A histidine on one of the target's helices sits where a strip of hydrophobic side chains meets a polar loop carrying an aspartate and an asparagine. The target is an archaeal CBS domain-containing protein, possibly just one domain of it, and the binder is a helical minibinder of 88 residues. All structures and binding effects described here are computed predictions, not measurements.

Target sequence: MATRPFLRKSSKAKAVGKKVREVLCGNVMQHPHSLLWTDSMATVLDVLTKHDWDHVFIVDQDGAPMGRIHAVDLLKLVAKKTVNRDVAWMHSIPAQQALTHPPMTVRATTPLLKAGALMLTHDLNQIGVVDEEGALIGVVGHNTVARVLPRFLL

Starting binder: SARDRVLTPRVRRLLMRAVRLQGEQLPGLSRRVYREIDRRVRRILARPGITAGEAEDALEDLADEFRGDRAAVKMLTYVAFMAVDMSQ

Modelled complex:
Amino acid sequence: MATRPFLRKSSKAKAVGKKVREVLCGNVMQHPHSLLWTDSMATVLDVLTKHDWDHVFIVDQDGAPMGRIHAVDLLKLVAKKTVNRDVAWMHSIPAQQALTHPPMTVRATTPLLKAGALMLTHDLNQIGVVDEEGALIGVVGHNTVARVLPRFLL
Amino acid sequence: SARDRVLTPRVRRLLMRAVRLQGEQLPGLSRRVYREIDRRVRRILARPGITAGEAEDALEDLADEFRGDRAAVKMLTYVAFMAVDMSQ
């Protein structure tokens, strides 16, 4: 029975590193949490609280990402605007008016580590993946990279 | 090559951001181990004139020191890869 070595400063370690650099976003992306630009803020709040998601992507009619709404930023808005726990105002505000972050995307053929570098450069914890028509088809984050590393480390 | 490039102050700051984000998102990493890794990585990256390749190698050596801790090894391996990839 053989033990597996951890990553080291050897030629083997560098060969493993090269294989990780070949992993594409499309190979490992997860399903994005998305709502339409016309969905109400009430729907956004319900979805974020019901599913315990930290954010949701907002897409247009063609599925193209317009931006993201983060739960913490939405809750701050609710706290600021809500009188006597009445959130009825949220039914009249479409999601596009409450966007807190611009979209940042890559393609499914983008190397995962390049998406990681983009996330670090732009201070993002996730980045959307779009198809050839620009429609949102997935998401990768820093934890996506961490999840795939064990496949290639020995 | 990218490995021969000296780490810039900007890349160093971004690598420390990677340490922080991984520490917040990786399950199984204790706060004590995270703080030790943060300190050790910061010291490695602060070496005058360190190249991306030297940083990658030192971070891989550091990962070996944590070889019983899968989260720590994952974090350090990711940061080691980013040292080179961000220096392109």

That histidine is the target's H142. Binder helices 1 and 4 cover the surface around it, and helix 3 brings acidic side chains toward the target's K9 and R21. Each mutant is built on the running best and compared with it, beginning with the starting binder.

## Q25H

Q25H comes out behind in the prediction. The binder's Q25, on helix 1, only grazes the target's N125, H142 and N143. A rigid ring may be harder to fit there than a flexible amide, but the mutant has no reliable pose to confirm this.

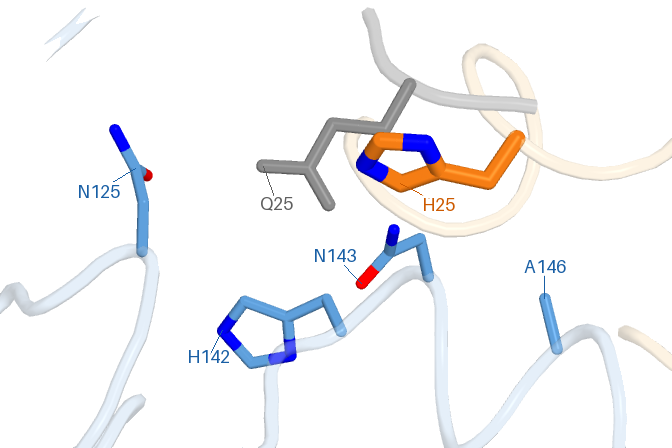
Q25H near the target's N125, H142 and N143, with the old side chain in gray, the new one in orange and target residues in blue. Each close-up shows one of several predicted models, with close polar atoms joined by dashes; the text counts only contacts that most of the models share.

## R3K

R3K leaves predicted binding about the same and is not kept. Neither side chain holds a steady target contact from this binder loop, and the positive charge is conserved. Elsewhere, the binder's E60 settles against the target's A13, to no evident benefit.

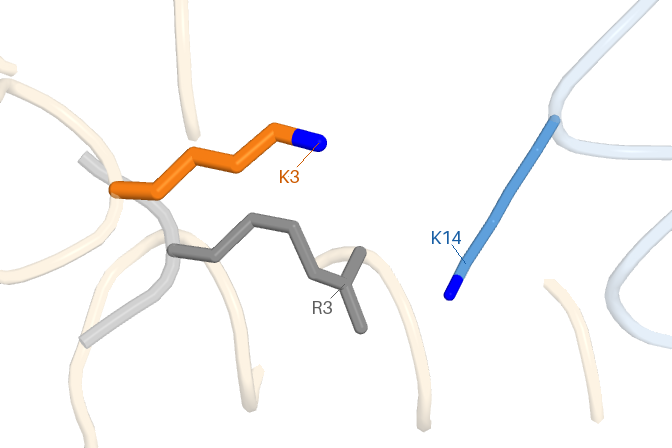
R3K and the target's K14.

## L14V

The calculation disfavors L14V. The binder's L14, on helix 1, rests against the target's T121. Valine is shorter and less suited to a helix, and either could matter, though the mutant's placement is too uncertain to tell.

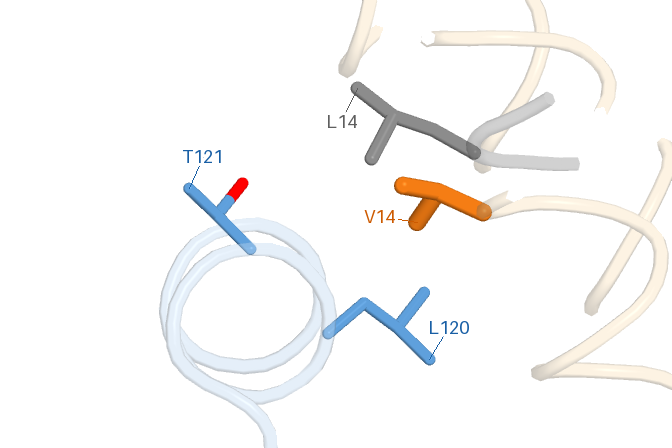
L14V beside the target's L120 and T121.

## E56Q and E60Q

Together, E56Q and E60Q are predicted to impair binding. On binder helix 3, E56 forms a salt bridge with the target's R21, while E60 lightly brushes K9 and A13. Removing two negative charges opposite a basic surface plausibly weakens the attraction. The mutant has no dependable pose, and neither substitution can be singled out.

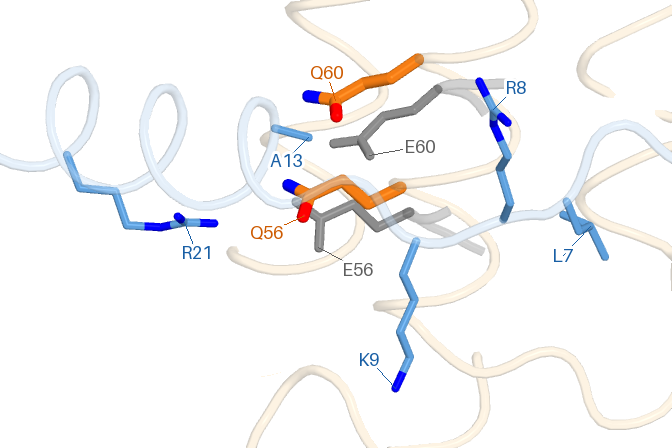
E56Q and E60Q with the target's K9, A13 and R21.

## Q25S and F81L

The mutant with Q25S and F81L comes out ahead in the prediction and becomes the running best. The binder's F81, on helix 4, lies against the target's G17, V20, L113 and L149. Leucine keeps V20 and L113, along with the backbone hydrogen bond to the target's R21. S25 has no steady contact, and the binder's L14 leaves the target's T121.

The contacts alone do not explain the gain. Smaller side chains may let the helices seat more comfortably, but the credit belongs to the pair.

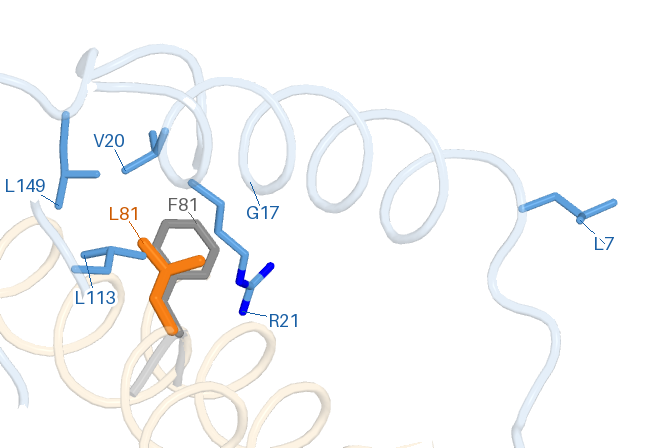
F81L among the target's G17, V20, R21, L113 and L149.

## A63W

A63W is strongly disfavored by the calculation. The binder's A63, on helix 3, has no steady target contact, and the mutant cannot be placed with confidence. Tryptophan's bulk may disturb the binder's own packing or crowd the target, so a position without contacts is not necessarily free space.

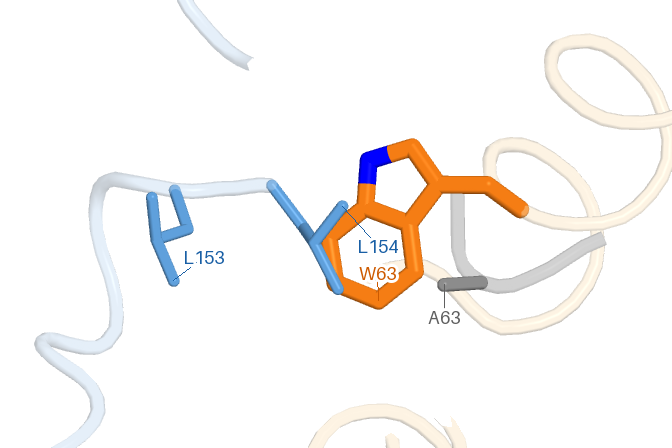
A63W laid onto the earlier design's pose, with the target's L153 and L154.

## L21K

L21K is predicted to improve binding and joins the running best. Leucine at this position on binder helix 1 leans only on the target's H142. Lysine keeps that contact, reaches D123 to form a salt bridge and donates a hydrogen bond to N125. It probably suits this border because its carbon chain can lie against the histidine while its charged tip meets the polar loop. The binder's R17 also picks up packing against the target's L120.

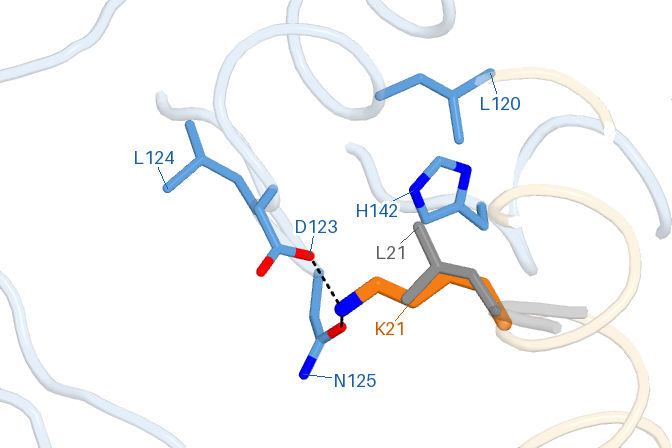
L21K with the target's D123, N125 and H142.

## R17K and R42E

Combining R17K with R42E puts the mutant behind in the prediction. The binder's R17, on helix 1, packs against the target's L120 and D123, hydrogen-bonds to the L120 backbone and forms a salt bridge with D123. Lysine hardly reaches either residue. Binder position 42, on helix 2, has no steady contact before or after.

Elsewhere, the binder's Q88 gains a hydrogen bond to the target's K114, and the binder's K74 slips off the target's L149. Losing arginine's broad, multiply bonding tip is the likelier cause, although the charge reversal at 42 may contribute.

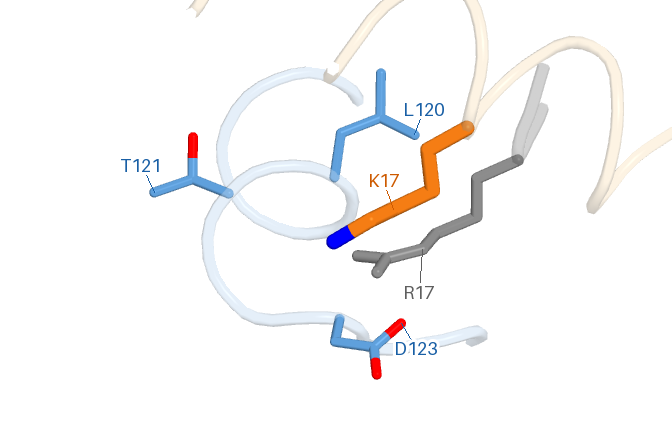
R17K beside the target's L120, T121 and D123.

## Q88E

With Q88E, the prediction is essentially unchanged, and the running best stands. Glutamine at the binder's C-terminus has no steady partner, whereas glutamate forms a salt bridge with the target's K114. A charge pair on a mobile, exposed chain end may simply be worth little.

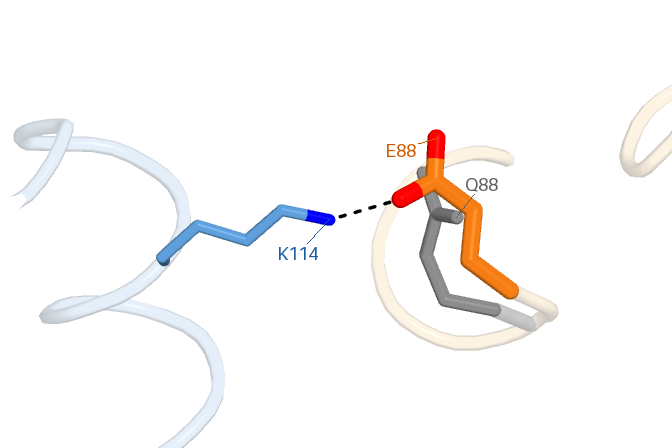
Q88E and the target's K114.

## E65Q

The calculation is indifferent to E65Q, which is not carried forward. Neither side chain on binder helix 3 engages the target steadily. The binder's K74 loses its contact with the target's L149 at no apparent cost.

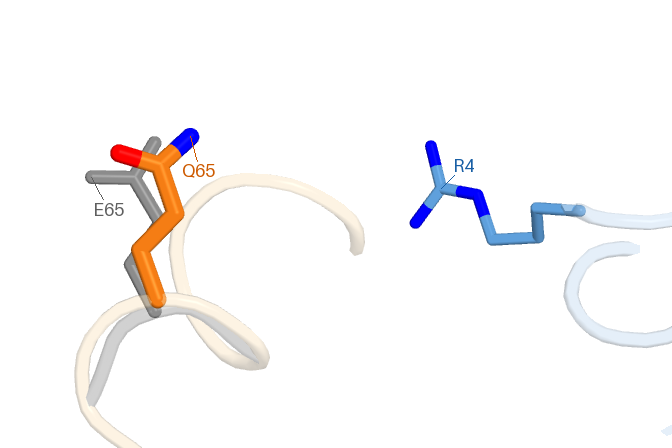
E65Q and the target's R4.

## E65K

E65K also comes out level in the prediction and is set aside. Lysine finds no steady partner on the target either. With acidic, neutral and basic side chains faring alike, charge at binder position 65 seems unimportant.

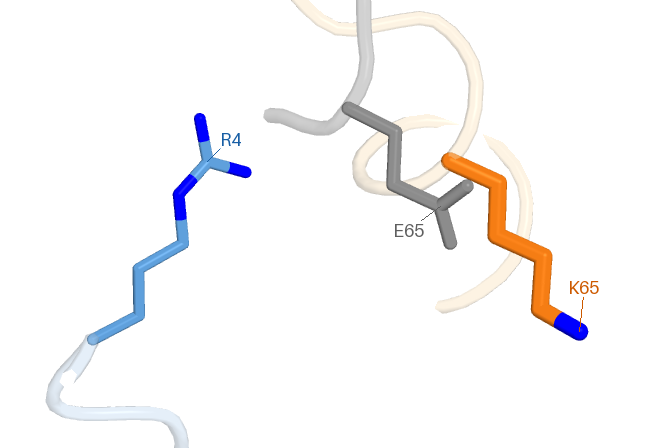
E65K and the target's R4.

## Q22V

Q22V makes little difference to predicted binding, so glutamine stays. The binder's Q22, on helix 1, hydrogen-bonds to the backbone of the target's H142, which valine merely grazes. The binder's K74 again loses the target's L149. The hydrogen bond appears dispensable, perhaps because water is about as good a partner.

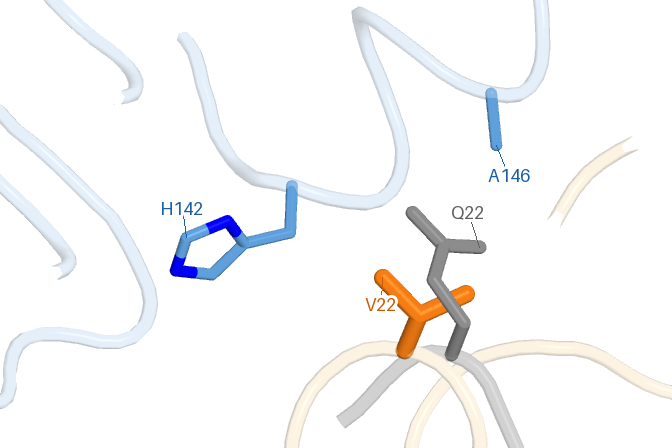
Q22V near the target's H142 and A146.

## D64N and Y78R

D64N with Y78R falls far behind in the prediction. The binder's D64, on helix 3, lies against the target's K9. Its Y78, on helix 4, packs against the target's V145 and hydrogen-bonds to H142. The mutant, which has no trustworthy pose, removes an acid beside a lysine and puts a charge on a largely hydrophobic surface. Either could hurt, and their shares are unknown.

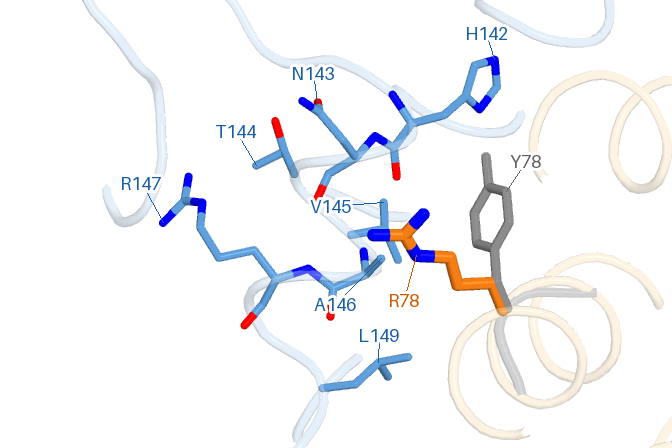
Y78R laid onto the earlier design's pose, with the target's H142, V145, A146 and L149.

## Y78H

Y78H is predicted to impair binding. Histidine at this binder position still touches the target's V145 but loses the hydrogen bond to H142. That loss may matter, as may the smaller, more polar ring. Both replacements tried here are consistent with a preference for a large, uncharged aromatic.

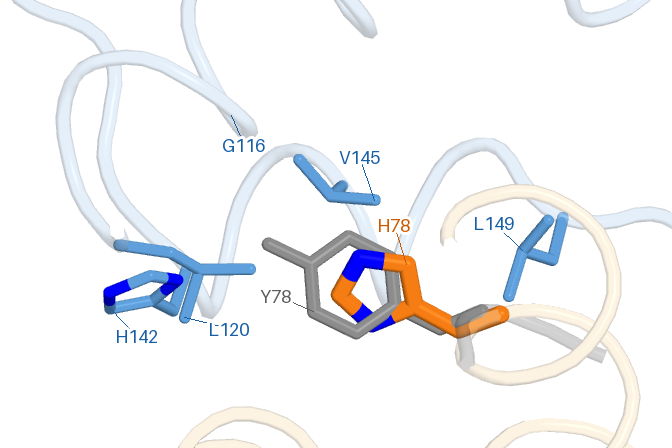
Y78H among the target's H142, V145 and L149.

## K74V

The calculation favors K74V, and it enters the running best. The binder's K74, on helix 4, lies against the target's A146 and L149. Valine keeps both and adds P150. These neighbors offer nothing to pair with a charge, so a compact hydrophobic side chain is probably the better match.

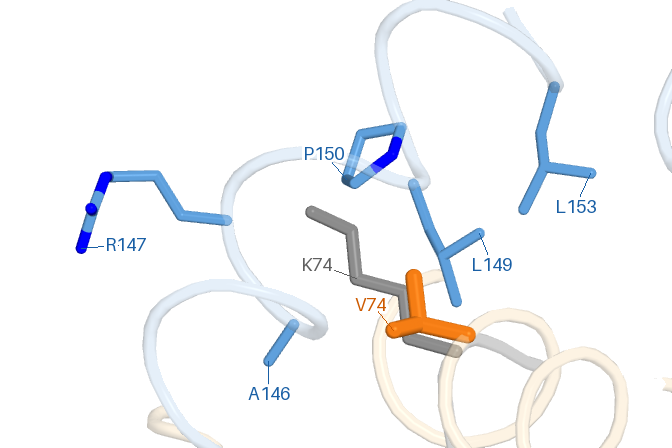
K74V with the target's A146, L149 and P150.

## Q22M

Q22M comes out ahead in the prediction and is kept. Methionine trades the binder's hydrogen bond to the backbone of the target's H142 for packing against A146. Since valine brought no gain here, reach seems to matter as well as hydrophobicity.

Elsewhere in the binder, V74 gives up the target's A146, Y78 loses its hydrogen bond to H142, and L81 loses its backbone bond to R21. The predicted gain despite these losses suggests that tyrosine's value lies at least partly in packing.

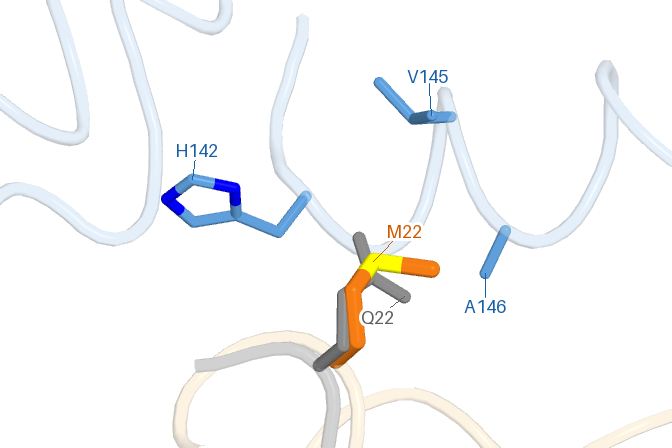
Q22M beside the target's H142, V145 and A146.

## The resulting design

The best design overall carries L21K, Q22M, Q25S, K74V and F81L. It comes out far ahead of the starting binder in the prediction, with a confidently modelled interface.

Final binder: SARDRVLTPRVRRLLMRAVRKMGESLPGLSRRVYREIDRRVRRILARPGITAGEAEDALEDLADEFRGDRAAVVMLTYVALMAVDMSQ

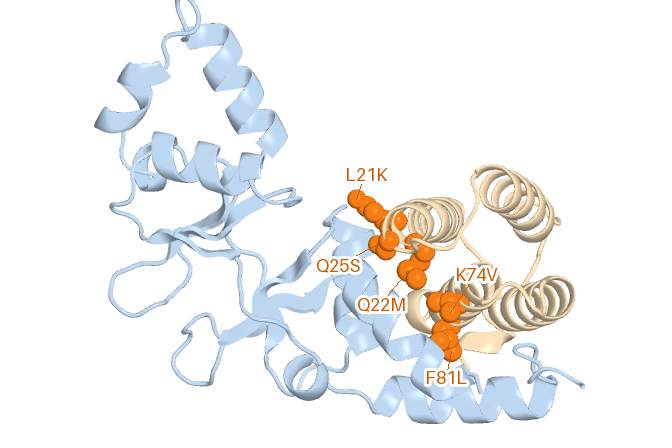
The whole final complex, with the target in pale blue, the binder in pale orange and side chains that differ from the start as orange spheres.

## What the target wants

The predictions favor a hydrophobic face on binder helix 4, covering the target's V20, L113, A117, L120, V145, L149 and P150. It takes a compact nonpolar residue at 74 and a large aromatic at 78, supported by the untested M82 and M86. Leucine at 81 is favored together with serine at 25.

On binder helix 1, they favor leucine at 14 against the target's T121 and a long nonpolar side chain at 22 to reach A146. The target's D123 calls for long basic side chains: lysine at binder position 21 and, probably, arginine at 17. Acids appear worth keeping opposite the target's basic helix, where the binder's D57 and E60 pair with K14 and its D85 with R21 in the final model.

The calculation disfavors tryptophan at binder position 63, histidine at 25 or 78, valine at 14, and neutralizing 56 and 60 together. The substitutions tried at the peripheral positions 3, 65 and 88 offer no predicted gain, even when one adds a salt bridge.